Side-chain substitutions in a nanobody modelled against a PilT protein domain protein

The surface that the nanobody (VHH) covers on this PilT protein domain protein is built from two stretches of the target chain, each contributing helix and loop. It combines aliphatic and aromatic side chains with several acidic groups and exposed backbone. Every structure and binding outcome described here is computed, and none has been measured.

Target sequence: MSRHRPYGRLLLDTHVLLWWLADGPELSGELKDRIDTELEVYVSAATVWELSIKAAAGKVTVPEDFSEVVLDGGVGELPIRLVHAQEAGALPLLHRDPFDRMLVAQARIEGLTLVTRDSAIHAYDVPVLAA

Starting nanobody sequence: EVQLVESGGGLVQAGGSLRLFCAASGFSASNRTRAWLRQAPGKRREWVALILSDGKTYYAKSVKDRFTISRDNAKNTVSLQMNSLKPEDTAIYFCAKDDVVVFPDSDSWGQGTQVTVSS

Predicted starting complex, target first:
Amino acid sequence: MSRHRPYGRLLLDTHVLLWWLADGPELSGELKDRIDTELEVYVSAATVWELSIKAAAGKVTVPEDFSEVVLDGGVGELPIRLVHAQEAGALPLLHRDPFDRMLVAQARIEGLTLVTRDSAIHAYDVPVLAA
Amino acid sequence: EVQLVESGGGLVQAGGSLRLFCAASGFSASNRTRAWLRQAPGKRREWVALILSDGKTYYAKSVKDRFTISRDNAKNTVSLQMNSLKPEDTAIYFCAKDDVVVFPDSDSWGQGTQVTVSS
Repeated sequence: MSRHRPYGRLLLDTHVLLWWLADGPELSGELKDRIDTELEVYVSAATVWELSIKAAAGKVTVPEDFSEVVLDGGVGELPIRLVHAQEAGALPLLHRDPFDRMLVAQARIEGLTLVTRDSAIHAYDVPVLAA
Repeated sequence: EVQLVESGGGLVQAGGSLRLFCAASGFSASNRTRAWLRQAPGKRREWVALILSDGKTYYAKSVKDRFTISRDNAKNTVSLQMNSLKPEDTAIYFCAKDDVVVFPDSDSWGQGTQVTVSS
């Protein structure tokens, strides 16, 4: 039987991205290795947008050059396209956070596996890798 | 448990230099992500400097080329060298661990050390 990973082409949700960048204890060593070795790992523009909104509201403190920190980490940028926005708006109202809905839509359209700790995301028809 | 203790603050004249230290206890911090933040009276806490696990460093524009973050894994410390200090640098300085983005209610930082820059 060939060695084949069942999950590839990863999209990190906001918390997973932050935990991975910090190399902190919140992610298992197995998941860190998986993300480190995957050929295609993406972060959505929606994640940076979400954090920027929270920073402007005083809810988080974010480095000024956060986009640079992210890209230097070796993840690919996933821009938001019109088809992503249309799909996100059409999703069933199982999750109300517009940023999480965008991630689900992007993962579905782009054929990505969404890496998240949020169990509510499993209610959508999208591949999920539990963090 | 994990504790972070900032030190090295004080009163300094504009144009002077100061070196802050952050000692960590309760964990082995070899090559861990560390950050410095600051908060001036009546202002929001702001990010100052970041050093990632791989040694890459990032700075706020207001301090770039004047401040240098560095890590000493043998002593389990991180430091912030602050040169060409300005009155605008007056603040309480905090260190943080394992965070690229710092939430207000996080237990990831210490009690802080006061830096006062007189003109």

Residues are numbered sequentially along each chain, without an antibody numbering scheme. Each variant is made from, and compared with, the incumbent, meaning the best design so far. All substitutions are in the binder.

1. Asp98Leu, in CDR3, is expected to hurt. Binder Asp98 only grazes target Ala22 and Pro25, yet the leucine variant cannot be placed reliably on the target. Such marginal contacts do not explain the loss, and the starting design remains the incumbent.

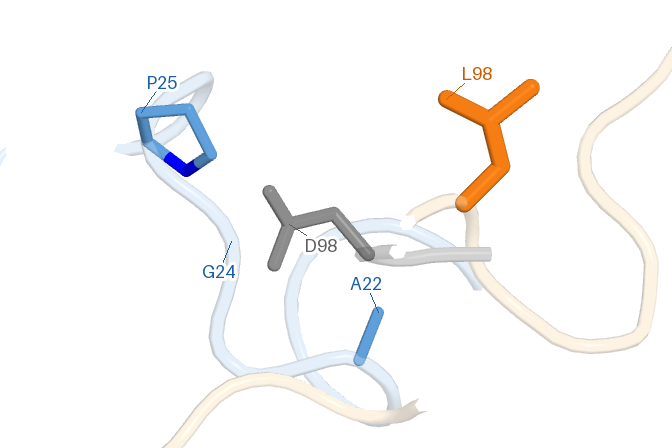
Asp98Leu is overlaid on the earlier design's pose, with the old side chain in gray, the new one in orange and target Ala22, Gly24 and Pro25 in blue. These views use one predicted model apiece and draw its polar contacts as dashes; some don't hold up in repeat predictions, and the text doesn't count them.

2. Ser53Arg, in CDR2, is predicted to be tolerated, with essentially no change. Serine rests against target Asp23, and arginine keeps that contact while adding a salt bridge to it. The cost of desolvating and ordering a long charged side chain may cancel the attraction. Serine is retained.

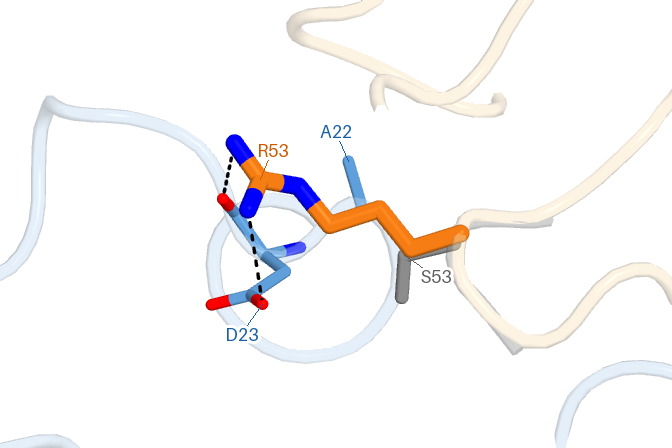
Ser53Arg is shown beside target Ala22 and Asp23.

3. Leu50Val, in CDR2, comes out far behind in the prediction. Leucine lies against Val69 in a target helix, whereas the variant has no dependable binding arrangement. Valine is also hydrophobic but shorter, so reach probably matters here. Leucine stays.

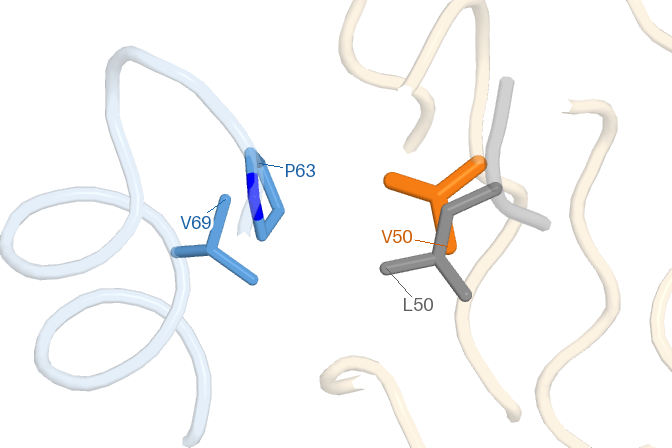
Leu50Val is shown with target Pro63 and Val69.

4. Leu52His + Val102Glu + Pro104Asp, spanning CDR2 and CDR3, is predicted to be severely damaging. In the incumbent, Leu52 brushes target Leu21 and Val69, Val102 shares a backbone hydrogen bond with target Thr61, and Pro104 leans on target Lys59. The variant yields no trustworthy complex. Adding polar and charged groups beside a partly nonpolar surface may be costly, but no single substitution can be blamed, and none is kept.

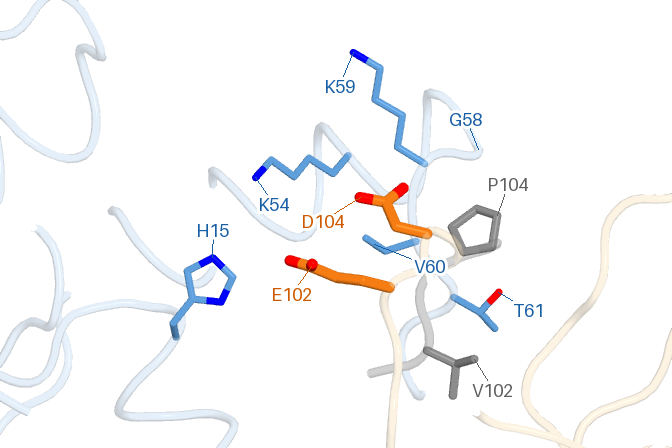
Val102Glu and Pro104Asp are overlaid on the earlier pose near target Gly58, Lys59, Val60 and Thr61.

5. Asp99Met, in CDR3, is expected to help and is carried forward. Both side chains make only glancing contact with target Ala22, so the contacts do not account for the gain. One possibility is that removing a negative charge suits a surface that is both hydrophobic and acidic.

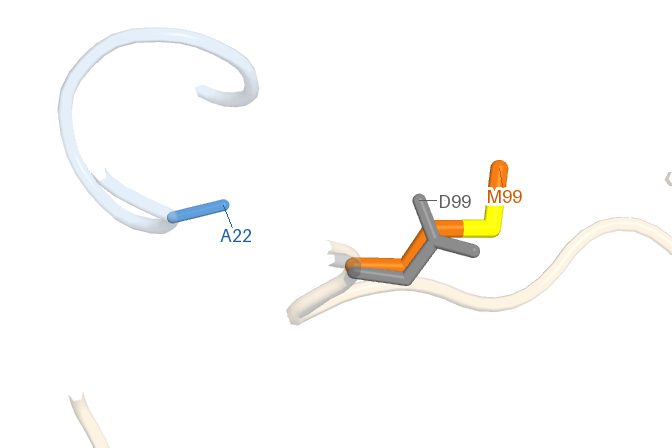
Asp99Met is shown next to target Ala22.

6. Val100Thr, in CDR3, is expected to give a much weaker binder. Valine nestles among target Leu21, Ala22, Pro63 and Phe66, while the threonine variant cannot be positioned with confidence. The two side chains have nearly the same shape, which suggests that this nonpolar patch accommodates a hydroxyl poorly. Valine is retained.

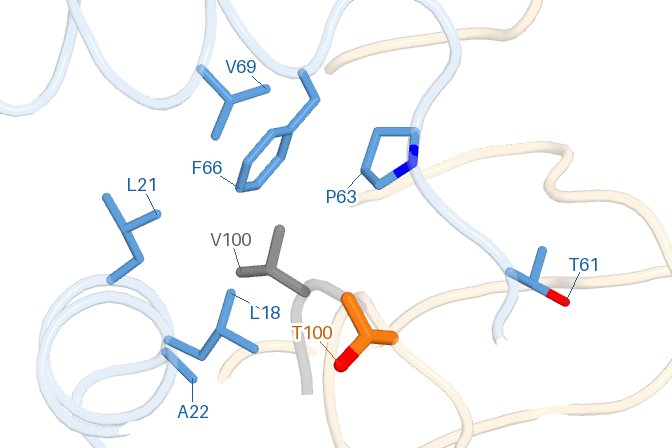
Val100Thr is overlaid on the earlier pose among target Leu21, Ala22, Pro63 and Phe66.

7. Tyr58Phe, in CDR2, comes out behind in the prediction. Tyrosine contacts target Val69 and hydrogen-bonds to target Asp72. Phenylalanine touches both but lacks the hydroxyl for that bond, whose loss probably outweighs a new contact between binder Met99 and target Leu18. The incumbent stands.

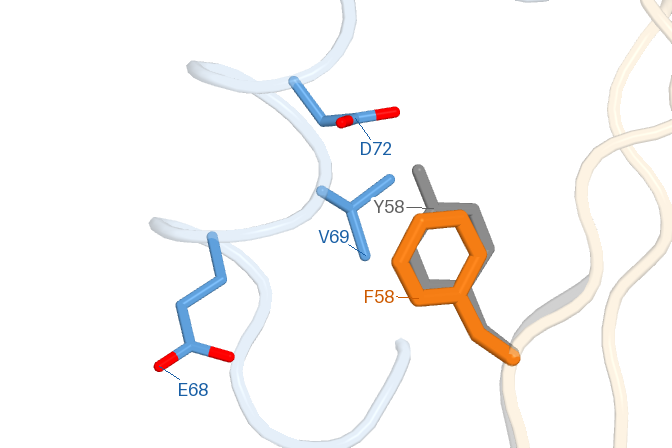
Tyr58Phe is shown against target Glu68, Val69 and Asp72.

8. Val100Arg, in CDR3, is predicted to be highly damaging. The fit of valine against target Leu21, Ala22, Pro63 and Phe66 gives way to a complex of uncertain geometry. Taken with the threonine result, this points to a need for a nonpolar side chain, and valine stays.

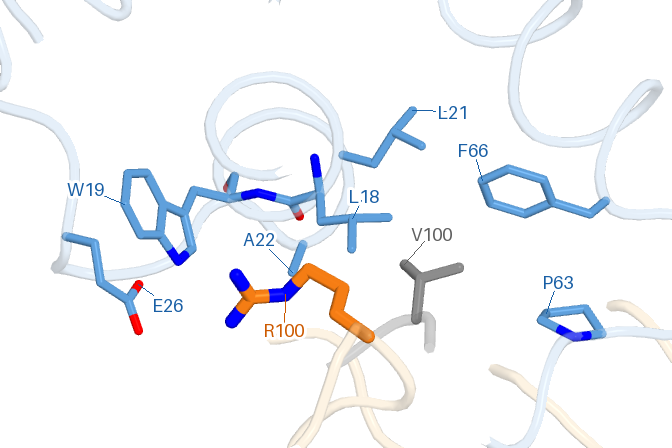
Val100Arg is overlaid on the earlier pose near target Leu18, Leu21, Ala22, Pro63 and Phe66.

9. Met99Ile, in CDR3, is predicted to be advantageous, and the variant becomes the incumbent. Where methionine skims target Ala22, isoleucine engages target Leu21, Ala22, Pro63 and Phe66. Binder Val100 trades target Phe66 for Leu51, binder Ser53 gains a hydrogen bond to the backbone of target Ala22, and binder Lys97 forms a salt bridge with target Glu26. The compact, branched side chain appears to reseat CDR3 on the hydrophobic patch.

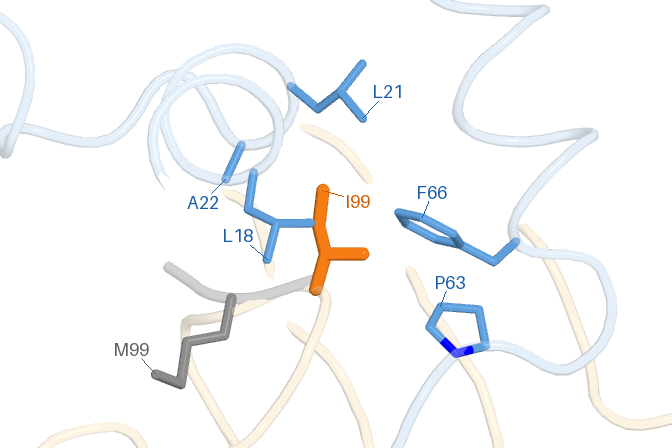
Met99Ile is shown among target Leu18, Leu21, Ala22, Pro63 and Phe66.

10. Asn31Ile + Ser53Pro + Phe103Thr, in CDR1, CDR2 and CDR3 respectively, comes out ahead in the prediction, and all three are carried forward. Binder Asn31 has no lasting contact, whereas Ile31 meets target Pro25, as binder Phe27 now does too. Proline keeps serine's contact with target Asp23 and replaces the hydrogen bond to target Ala22 with nonpolar contact. Threonine gives up phenylalanine's contacts with target Val60 and Thr61, preserves the packing and backbone hydrogen bond with target Lys59, and adds a hydrogen bond to the backbone of target Gly58. Covering Pro25 and bonding to exposed target backbone may both contribute, but their effects cannot be separated.

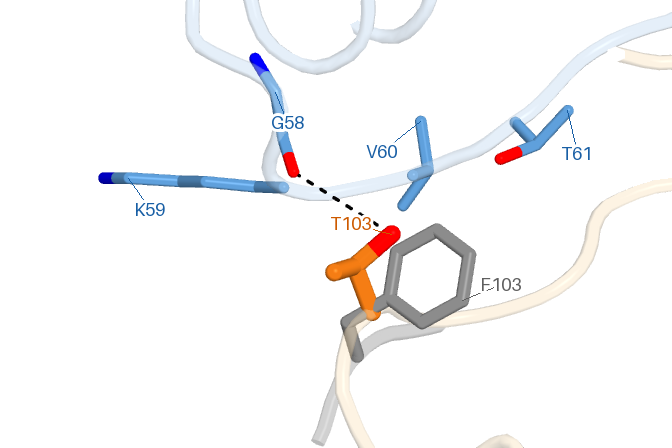
Phe103Thr is shown along target Gly58, Lys59, Val60 and Thr61.

11. Pro53Ser + Ile99Asp + Val102Ile, in CDR2 and CDR3, is expected to hurt greatly. Serine keeps target Asp23 but loses Ala22, and aspartate holds none of isoleucine's contacts with target Leu18, Leu21, Ala22, Pro63 and Phe66. Binder Ile102 makes a backbone hydrogen bond with target Thr61, where valine only grazes target Lys59 and Val60. Elsewhere, binder Arg32 replaces Phe27 and Ile31 on target Pro25, and binder Val101 replaces Val100 on target Leu18. Losing the hydrophobic anchor at position 99 is a plausible cause, though not an isolated one. The variant is set aside.

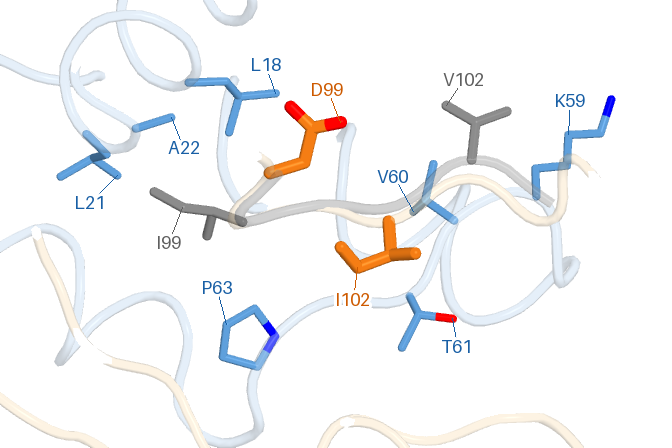
Ile99Asp and Val102Ile are shown with target Leu18, Leu21, Ala22, Lys59, Val60, Thr61 and Pro63.

12. Tyr58Met, in CDR2, is expected to give a weaker binder. Tyrosine spans target Glu68, Val69 and Asp72 and hydrogen-bonds to the last, while methionine retains only Val69. Binder Phe27 and Lys61 also lose their packing against target Pro25 and Glu64, respectively. As with phenylalanine, nonpolar contact alone seems insufficient, and tyrosine is kept.

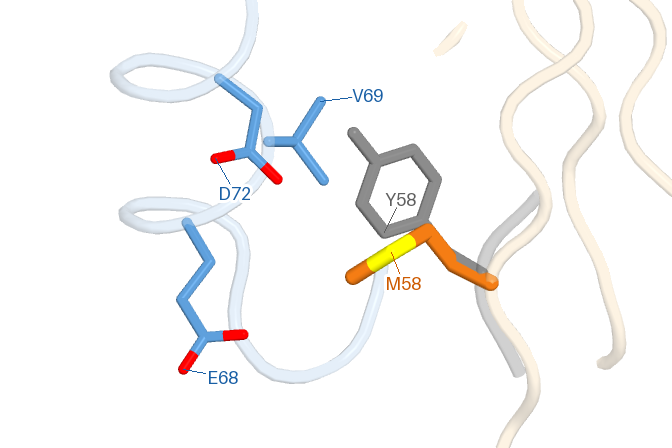
Tyr58Met is shown against target Glu68, Val69 and Asp72.

13. Pro53Ile, in CDR2, comes out far behind in the prediction. Proline touches target Ala22 and Asp23, but isoleucine reaches only Asp23, and binder Phe27 leaves target Pro25. The proline ring may hold CDR2 in a shape that fits closely here. The incumbent is unchanged.

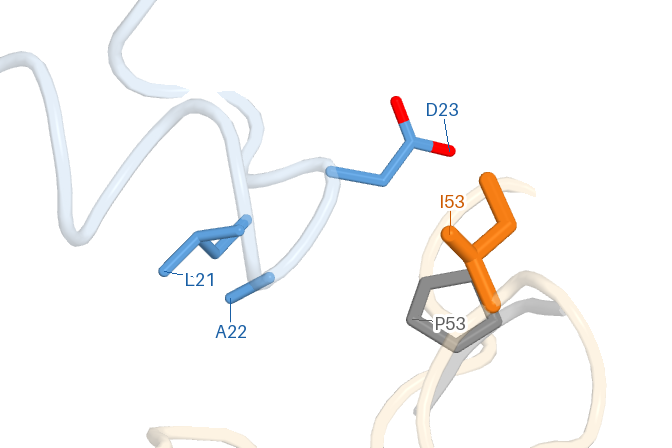
Pro53Ile is shown beside target Leu21, Ala22 and Asp23.

14. Pro53Met, in CDR2, is predicted to be strongly damaging. Contact with target Asp23 again survives while that with Ala22 disappears, and binder Phe27 and Tyr58 no longer lie against target Pro25 and Asp72, respectively. Since arginine is tolerated in place of serine in the starting design, loss of proline's particular shape is a likelier explanation than bulk alone. Proline stays.

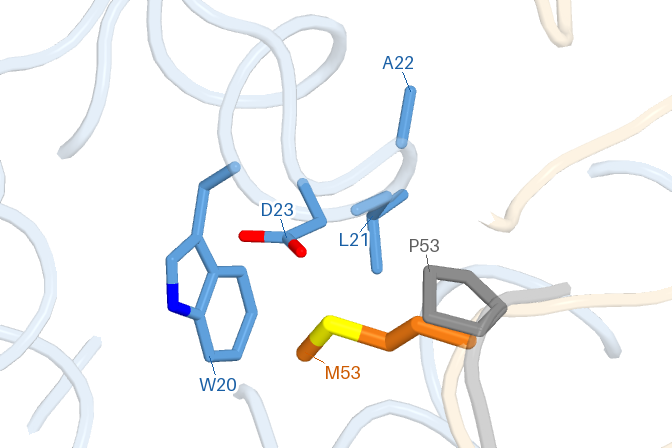
Pro53Met is shown beside target Trp20, Leu21, Ala22 and Asp23.

15. Tyr58Gly, in CDR2, is expected to give a far weaker binder and is not adopted. Glycine keeps none of tyrosine's contacts with target Glu68, Val69 and Asp72, and binder Leu50 also disengages from target Val69. The milder losses with phenylalanine and methionine suggest that side-chain packing matters here in addition to the hydroxyl.

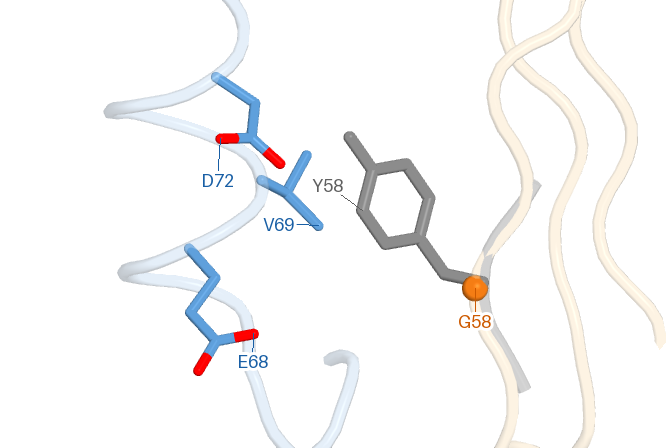
Tyr58Gly is shown against target Glu68, Val69 and Asp72.

The best design overall is variant 10, which differs from the start by Asn31Ile + Ser53Pro + Asp99Ile + Phe103Thr. It comes out far ahead of the starting nanobody in the prediction, and its interface is modelled with confidence.

Final nanobody sequence: EVQLVESGGGLVQAGGSLRLFCAASGFSASIRTRAWLRQAPGKRREWVALILPDGKTYYAKSVKDRFTISRDNAKNTVSLQMNSLKPEDTAIYFCAKDIVVVTPDSDSWGQGTQVTVSS

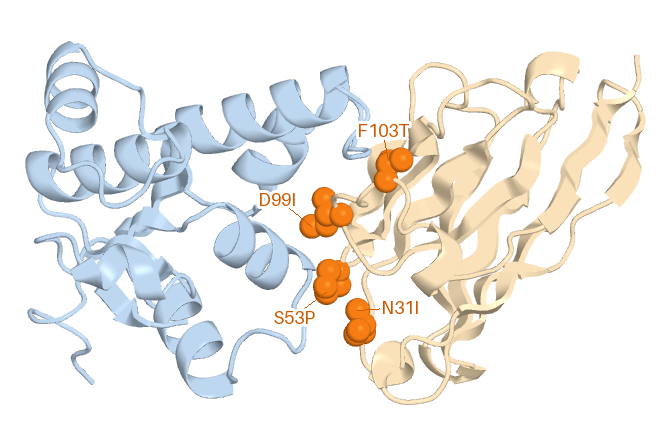
The final complex is shown with the target in pale blue, the binder in pale orange and the side chains that differ from the start as orange spheres.

The predictions favor a hydrophobic center supplied by CDR3. Branched aliphatic side chains suit it, with binder Ile99 on target Leu18, Leu21, Ala22, Pro63 and Phe66, and binder Val100 extending to target Leu51, Val60 and Val62. In CDR2 they favor leucine at 50 to reach target Val69, proline at 53 against target Ala22 and Asp23, and tyrosine at 58, whose ring covers the target helix while its hydroxyl bonds to Asp72.

At the rim, the favored design places binder Ile31 on target Pro25 and hydrogen-bonds binder Thr103 to the backbone of target Gly58 and Lys59, although neither substitution is tested alone. Binder Val101 pairs with the backbone of target Thr61, and framework Trp47, which is never varied, covers target Val62, Pro63 and Glu64. The predictions argue against polar or charged side chains at binder positions 99 and 100, shortening Leu50, replacing Pro53 or Tyr58, and putting leucine at 98. An added salt bridge to target Asp23 brings no expected benefit by itself.